Interviewer: The design is an 80-residue minibinder against a DksA C4-type domain-containing protein from Actinomycetota.

The target sequence is: MEAARARSLLEAERAEIQSLLAELASVGGEDRDAERETGDKADSANPLSAEGVDDAVVESLRDRLTAIERAEKRLQDGIFGLSVRSRTPIPDERLEAMPTAELTVEEASEQP

The starting binder is: SHRMMVLEILDYWLERLGLIVFFLSKALRKGKKGAAKLAKKKALKQYKKIEKLRKKEGVKPSELPEYDRVVGAYKKAMAQ

Predicted structure:
């Protein structure tokens, strides 16, 4: 995969995640205030508690930002697109969908 | 291996759709129409991308563990 394409994919992913984090922080703040006043609901279709779902979603988004930072460093170091384990190429089709991928699908599916 | 990769891509995209729908549902509950409209646009784009690849590769919804939950939530939120 060309470095310019890889940077474009990572920049797009970062922008999406940062936008979602900013919106969730704004809505989450209001949600916390409403929760104190009205006793915020457990979502009626909620498989998790409402509080746990908000925190888990934010943490997931922050983890994705960290993965983006690692991928950007690999791009800077000239090793983007190589498995961090085996140094074999990760297919471009996988990187187009998951630009932060660090392993081939076979390696990611292995359970020691 | 190609099919395993396609399934992982679709699961990854479904997770993202789930995140967008989660935000959309909160925006709708809070009456934030501007945020909800933007989230609907993002959710529709993501859903179309998922369906295009799923149908191209012949992947049934039953092969994707989160499909029914995420797409069900998507359809419910979009109907509001």
């Amino acid at each position: 995969m060309e470095a310019a394409r890889a940077r474009s994919l990572l920049e797009a992913e970062r922008a999406e995640i940062q936008s979602l984090l900013a919106e969730l922080a704004s809505v989450g703040g209001e949600d916390r205030d409403a929760e104190r006043e009205t006793g915020d609901k457990a979502d009626s279709a909620n498989p998790l508690s409402a509080e746990g779902v908000d925190d888990a979603v934010v943490e997931s988004l922050r983890d994705r930002l960290t993965a983006i930072e690692r991928a950007e460093k690999r791009l800077q170091d000239g090793i983007f697109g190589l498995s961090v384990r085996s140094r074999t190429p990760i297919p471009d089709e996988r990187l187009e969908a998951m630009p932060t991928a660090e392993l081939t699908v076979e390696e990611a599916s292995e359970q020691p | 291996s190609h099919r395993m990769m396609v399934l992982e891509i679709l699961d990854y995209w479904l997770e993202r759709l789930g995140l967008i729908v989660f935000f959309l549902s909160k925006a709708l509950r809070k009456g934030k129409k501007g945020a909800a409209k933007l989230a609907k646009k993002k959710a529709l784009k993501q859903y179309k991308k998922i369906e295009k690849l799923r149908k191209k590769e012949g992947v049934k919804p039953s092969e994707l563990p989160e499909y029914d939950r995420v797409v069900g939530a998507y359809k419910k939120a979009m109907a509001q």

How does it sit on the target?

Designer: Its first helix makes most of the contacts. Near the beginning, binder M4, M5, I9 and W13 cover a patch formed by target P91, E93, R94, A97 and V105. Farther along, binder F22 and F23 lie among target L24, V27, V53 and V57, and binder K26 and K30 pair with target D54 and D31. The structures and the effects of every substitution come from prediction, not measurement.

Interviewer: What happens with R16->T, in the binder's first helix?

Designer: The variant is predicted to bind more tightly and becomes the parent sequence, the one that further substitutions are made on and compared with. Arginine forms a salt bridge with target E13 but also sits near the positive target R64. Threonine gives up the bridge and hydrogen bonds to R64, so relief from repulsion may be what helps.

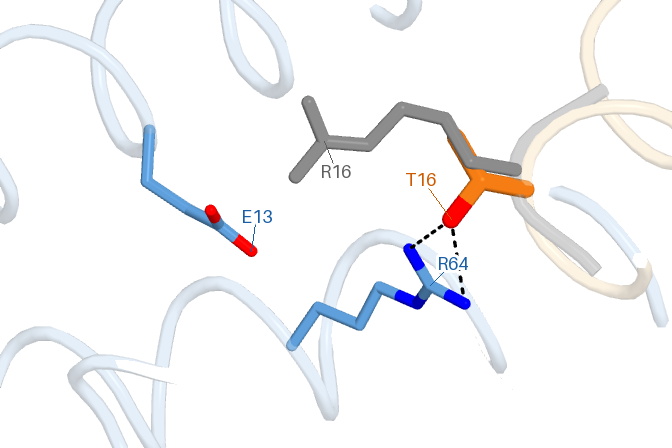
R16->T, with the old side chain in gray, the new one in orange, and target E13 and R64 in blue. The close-ups each come from a single predicted structure, whose polar contacts are dashed; the text goes by what most predictions agree on, which may be fewer bonds.

Interviewer: And T16->W at the same position?

Designer: Predicted binding tightens again, and W16 is kept. The hydrogen bond to target R64 goes, but the broad indole ring rests against target E13, E16, I17 and L20. Covering that stretch of helix plausibly outweighs the lost bond in this parent sequence.

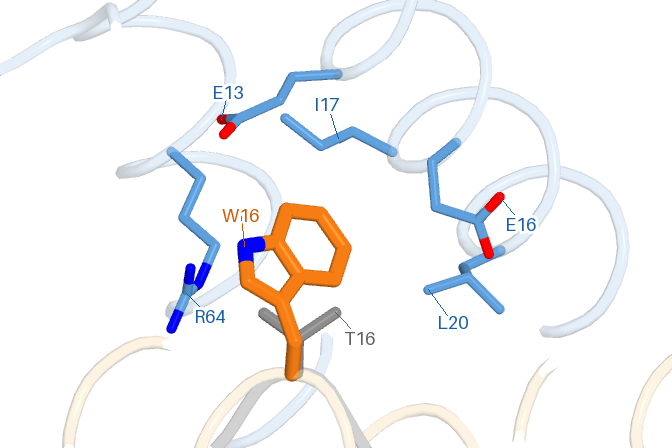
T16->W with target E13, E16, I17, L20 and R64.

Interviewer: What about M5->L, near the start of that helix?

Designer: It is predicted to bind about as well, so M5 stays. Methionine touches target P91, E93 and R94, while leucine trades P91 for target V105. A similarly sized nonpolar side chain seems to serve equally well.

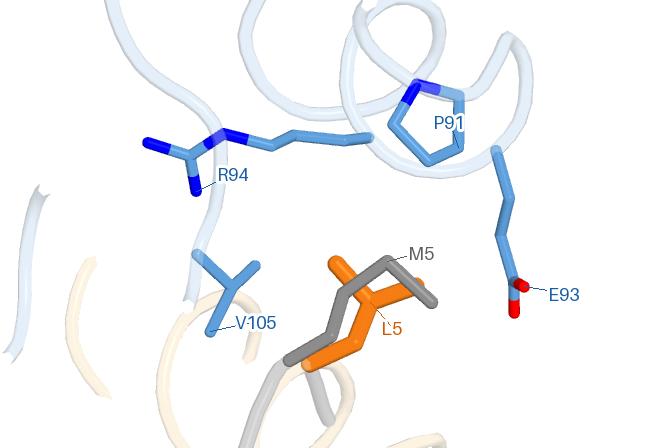
M5->L with target P91, E93, R94 and V105.

Interviewer: How does R29->L fare, at the helix's other end?

Designer: Predicted binding is essentially unchanged, and the parent sequence keeps R29. Neither side chain holds a lasting contact with the target, which probably explains why removing the charge matters so little.

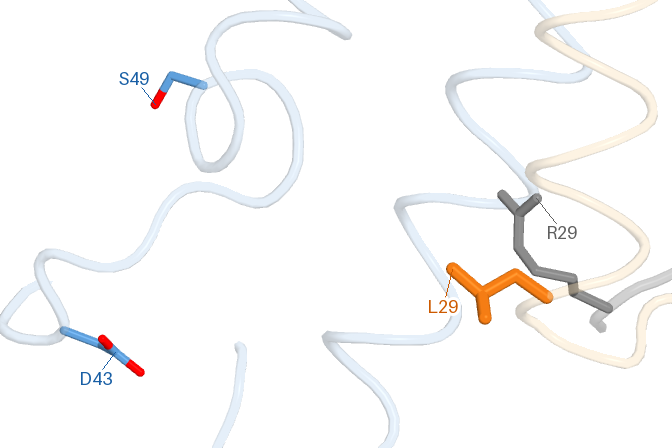
R29->L with target D43 and S49.

Interviewer: What does M5->Y do?

Designer: This variant is predicted to bind more weakly and is dropped. Tyrosine keeps target P91 and R94, leaves E93, reaches V105 and hydrogen bonds to E106. Meanwhile, the backbone of binder S1 loses its own hydrogen bond to target E106. The rigid ring may unsettle the binder's tip in a way its new contacts cannot repay.

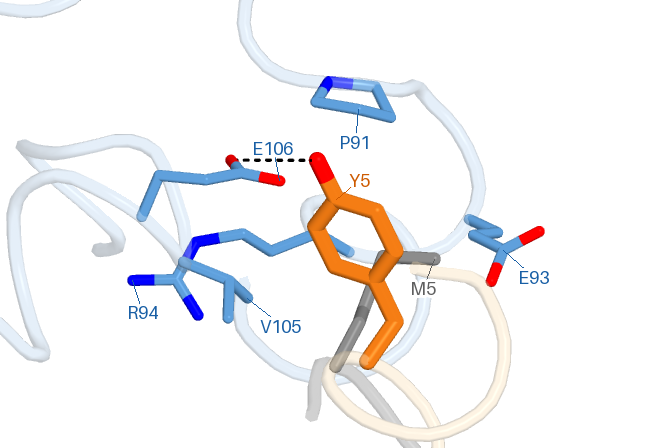
M5->Y with target P91, E93, R94, V105 and E106.

Interviewer: In the binder's second helix, what comes of K42->E?

Designer: Weaker binding is predicted, so K42 remains. In the parent sequence, the lysine forms a salt bridge with target E16. Glutamate puts a negative charge beside that same acid, presumably turning attraction into repulsion.

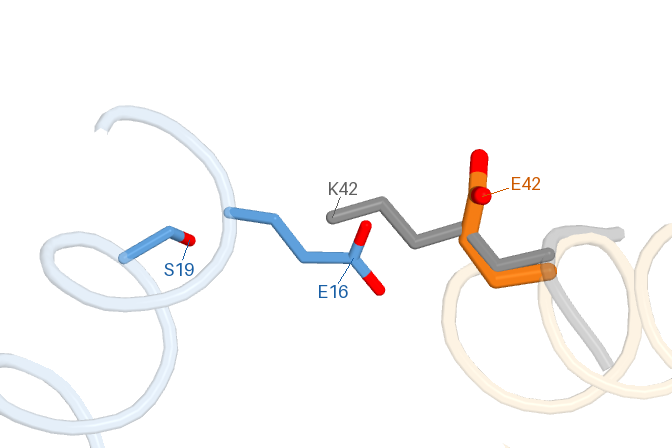
K42->E with target E16 and S19.

Interviewer: And L38->R, a turn earlier in that helix?

Designer: It is predicted to bind more tightly, and R38 joins the parent sequence. Leucine has no stable partner on the target, whereas the long, positive arginine reaches target E23 and forms a salt bridge. Other contacts hold steady, making that pairing the likely cause.

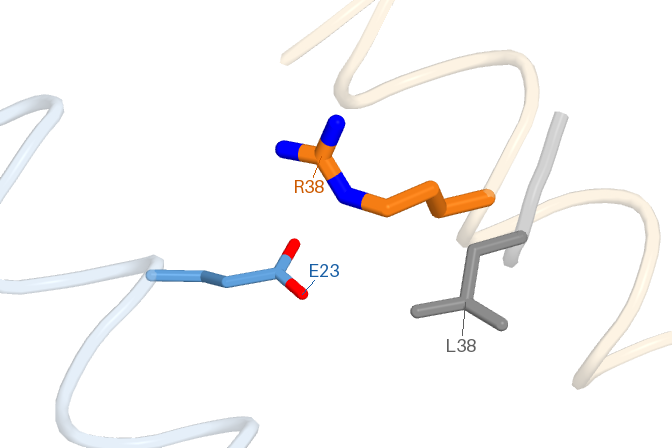
L38->R with target E23.

Interviewer: How about arginine in the first helix, with M5->R?

Designer: The prediction is weaker binding, and methionine stays. Where M5 settles against target P91, E93 and R94, arginine only grazes P91, E93, V105 and E106. Despite the acids nearby, this spot seems to reward close packing more than a positive charge.

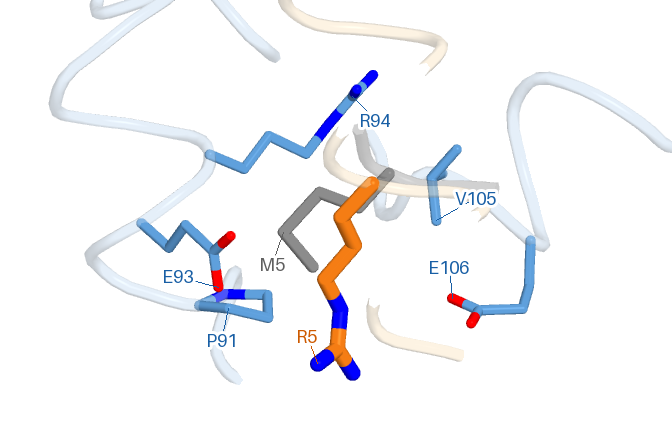
M5->R with target P91, E93, R94, V105 and E106.

Interviewer: The next step is K32->H, in the loop after the binder's first helix. What follows?

Designer: Tighter binding is predicted, so H32 is carried forward. Lysine's salt bridge with target E30 gives way to a hydrogen bond, and the histidine ring lies against target V27 and E30. Contacts shift farther away too, with binder W16 reaching target L61 and binder F23 reaching target L20, so the benefit may not be wholly local.

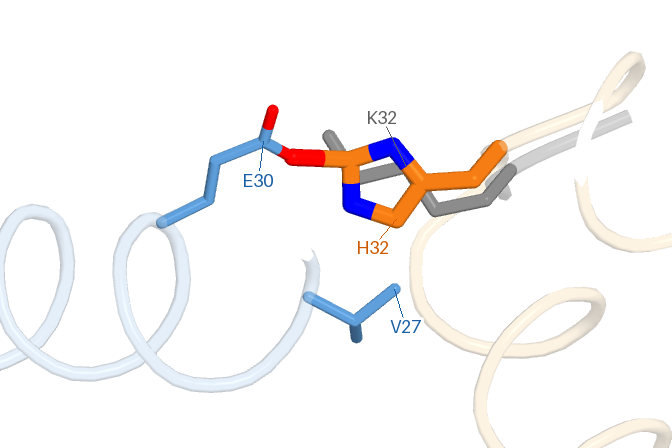
K32->H with target V27 and E30.

Interviewer: What if position 38 goes back, with R38->L?

Designer: That design is predicted to bind far more weakly and is set aside. The salt bridge to target E23 disappears, and leucine makes no lasting contact in its place. Binder E8, Y12 and W16 also lose some packing, which suggests that the bridge helps seat the first helix as well.

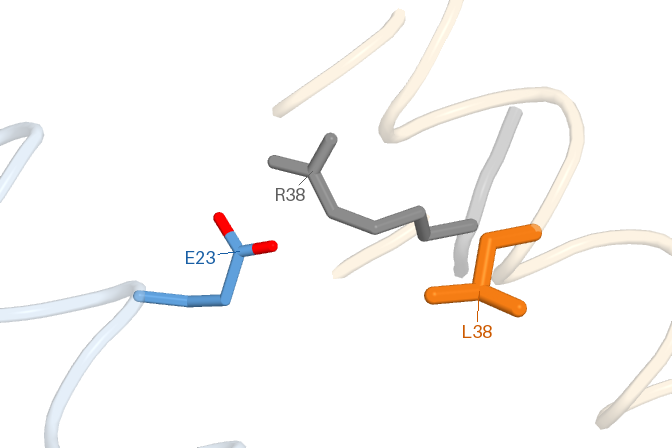
R38->L with target E23.

Interviewer: What does S1->Y do at the binder's N terminus?

Designer: Predicted binding is much weaker, so serine stays. The S1 backbone hydrogen bonds to target E106, while tyrosine merely leans on that residue, and binder E8 comes away from target V105. A bulky ring may keep the terminus from making its bond, though these modest shifts don't fully explain so large a drop.

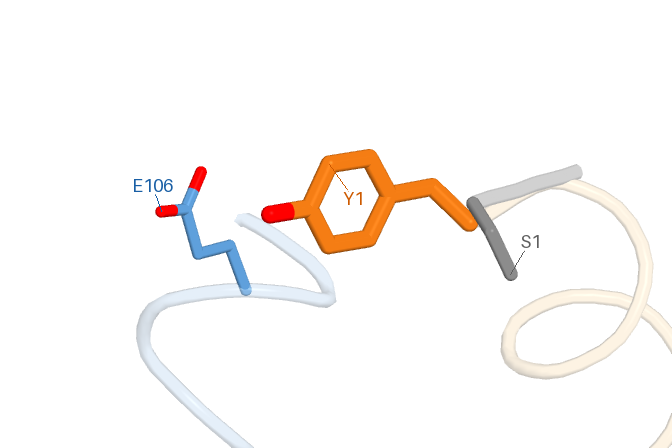
S1->Y with target E106.

Interviewer: And S1->E?

Designer: It too is predicted to bind more weakly, and it isn't kept. The backbone hydrogen bond is again lost, and now a negative side chain sits near target E106. Both substitutions point to the value of that bond, with repulsion a likely added cost here.

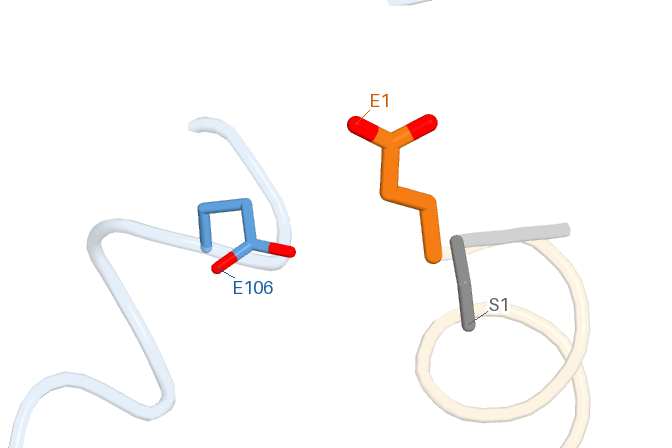
S1->E with target E106.

Interviewer: Back in the second helix, how does R38->Y turn out?

Designer: Far weaker binding is predicted, leaving R38 in place. Tyrosine hydrogen bonds to target S19 but cannot replace the salt bridge with target E23. Binder E8, Y12 and W16 lose the same packing as with leucine, so a neutral polar contact appears to be a poor substitute for the charge pair.

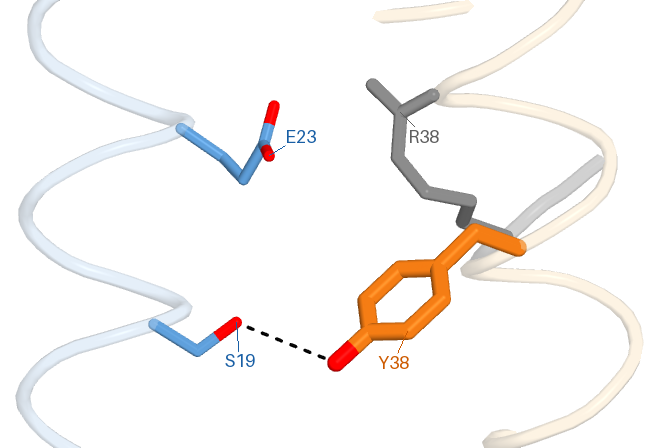
R38->Y with target S19 and E23.

Interviewer: What about W16->Q?

Designer: The variant is predicted to bind more weakly, and W16 is retained. In this parent sequence, tryptophan spans target E16, I17, L61 and R64. Glutamine offers only a hydrogen bond to R64, much as threonine does, which seems too little to replace the ring in this setting.

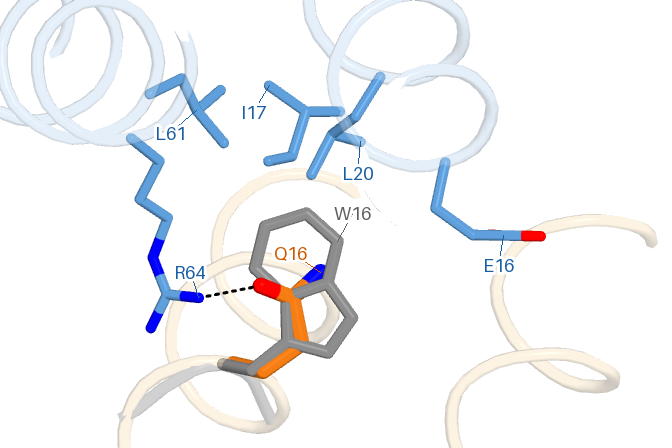
W16->Q with target E16, I17, L20, L61 and R64.

Interviewer: Farther along the first helix comes F23->I. What is the result?

Designer: It is predicted to bind more tightly, and I23 enters the parent sequence. Phenylalanine touches target L20, E23, L24 and V27, while the smaller isoleucine keeps to the leucines. Around it, binder I20 meets target L20, and binder H32 and K42 gain hydrogen bonds to target S26 and S19, although binder Y12 lets go of target R64. Less bulk may allow this part of the interface to settle together better.

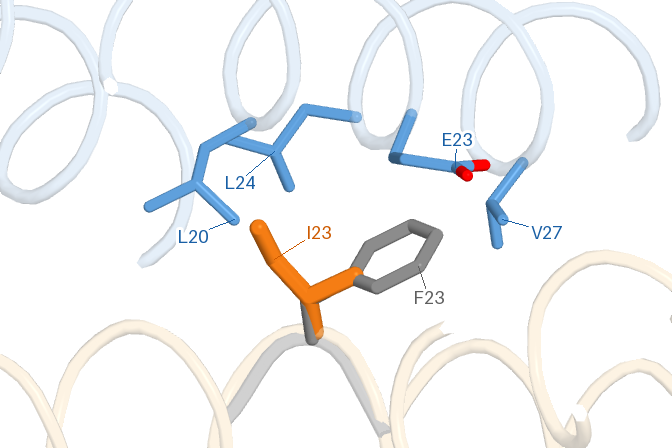
F23->I with target L20, E23, L24 and V27.

Interviewer: And M4->K, near the binder's tip?

Designer: There is no appreciable change in predicted binding, so M4 stays. Both residues lie against target V105. The hydrocarbon stretch of lysine can probably stand in for methionine there.

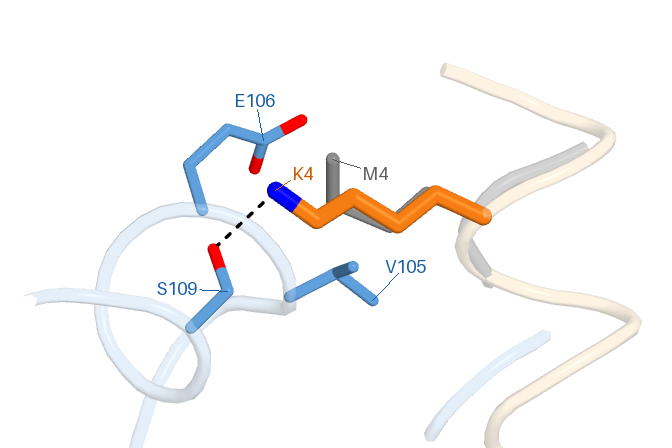
M4->K with target V105, E106 and S109.

Interviewer: What happens with W16->T on this parent sequence?

Designer: It is predicted to bind about equally well, and the parent sequence keeps W16. Threonine exchanges the ring's packing on target E13, E16, I17, L20 and R64 for a hydrogen bond to R64, while binder L19 shifts onto target V57 and L61. That shift may compensate. Tryptophan's earlier advantage seems to depend on its surroundings, which now include binder I23, H32 and R38, but the comparison cannot single out any of them.

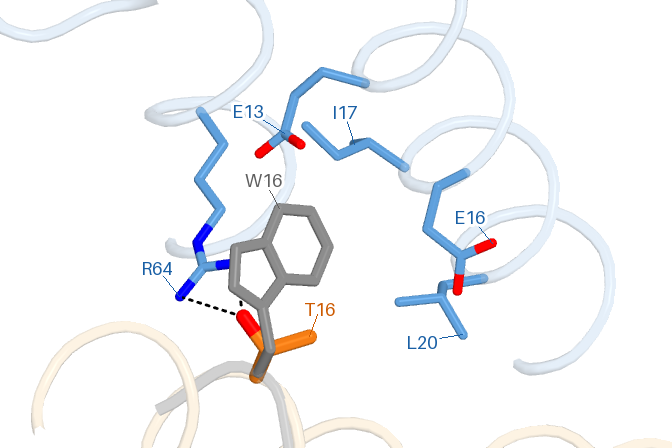
W16->T with target E13, E16, I17, L20 and R64.

Interviewer: And H32->K in the loop?

Designer: Predicted binding holds level, and H32 remains. Histidine here touches target V27 and hydrogen bonds to target S26, while lysine keeps only V27. Binder I23 is the sole difference from the earlier comparison of these residues, so histidine's advantage appears to fade once isoleucine is present.

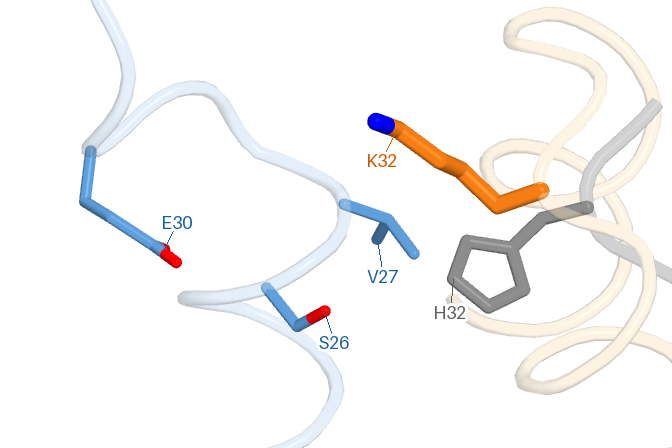
H32->K with target S26, V27 and E30.

Interviewer: What does A39->L do in the second helix?

Designer: It makes little difference to predicted binding and isn't carried forward. Alanine has no regular contact with the target, whereas leucine reaches target E23. However, binder F22 loses target L24 and binder H32 loses its bond to target S26, so the gains and losses may cancel.

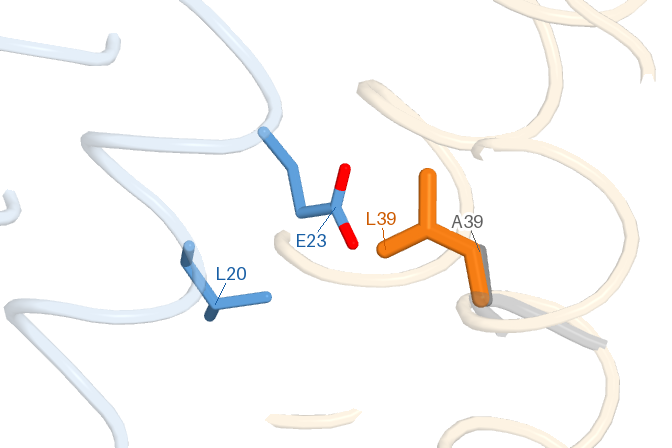
A39->L with target L20 and E23.

Interviewer: Which design comes out best overall?

Designer: The one carrying R16->W, F23->I, K32->H and L38->R relative to the start. It is predicted to bind far more tightly than the starting design, and its interface is modelled with confidence.

Its sequence is: SHRMMVLEILDYWLEWLGLIVFILSKALRKGHKGAAKRAKKKALKQYKKIEKLRKKEGVKPSELPEYDRVVGAYKKAMAQ

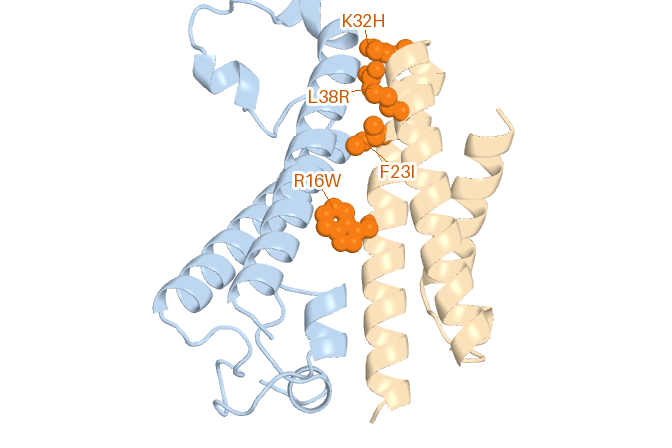
The final complex, with the target in pale blue, the binder in pale orange and the side chains that differ from the start as orange spheres.

Interviewer: So what does this target want from a binder?

Designer: The predictions favor a long helix with a nonpolar face, flanked by positive side chains that meet the target's acids. The clearest case is binder R38 with target E23, where leucine or tyrosine costs a great deal. Binder K42 likewise suits target E16. Binder E8, E15, K26 and K30 form further salt bridges with target R94, R64, D54 and D31, though no step tests them directly.

On the nonpolar face, binder F22 covers target L24, V53 and V57, and position 23 does better with isoleucine than phenylalanine. Position 16 favors an uncharged residue, with tryptophan never bettered and threonine matching it in the final setting, where histidine and lysine also serve alike at position 32. At the binder's tip, the predictions favor serine at position 1, with its backbone bonded to target E106, and methionine or leucine at position 5, while position 4 accepts methionine or lysine.

They argue against glutamate at binder positions 1 and 42, tyrosine at positions 1 and 5, arginine at position 5, and arginine or glutamine at position 16. Even on this acidic target, a positive side chain seems to help only where it reaches a partner and stays clear of like charges such as target R64.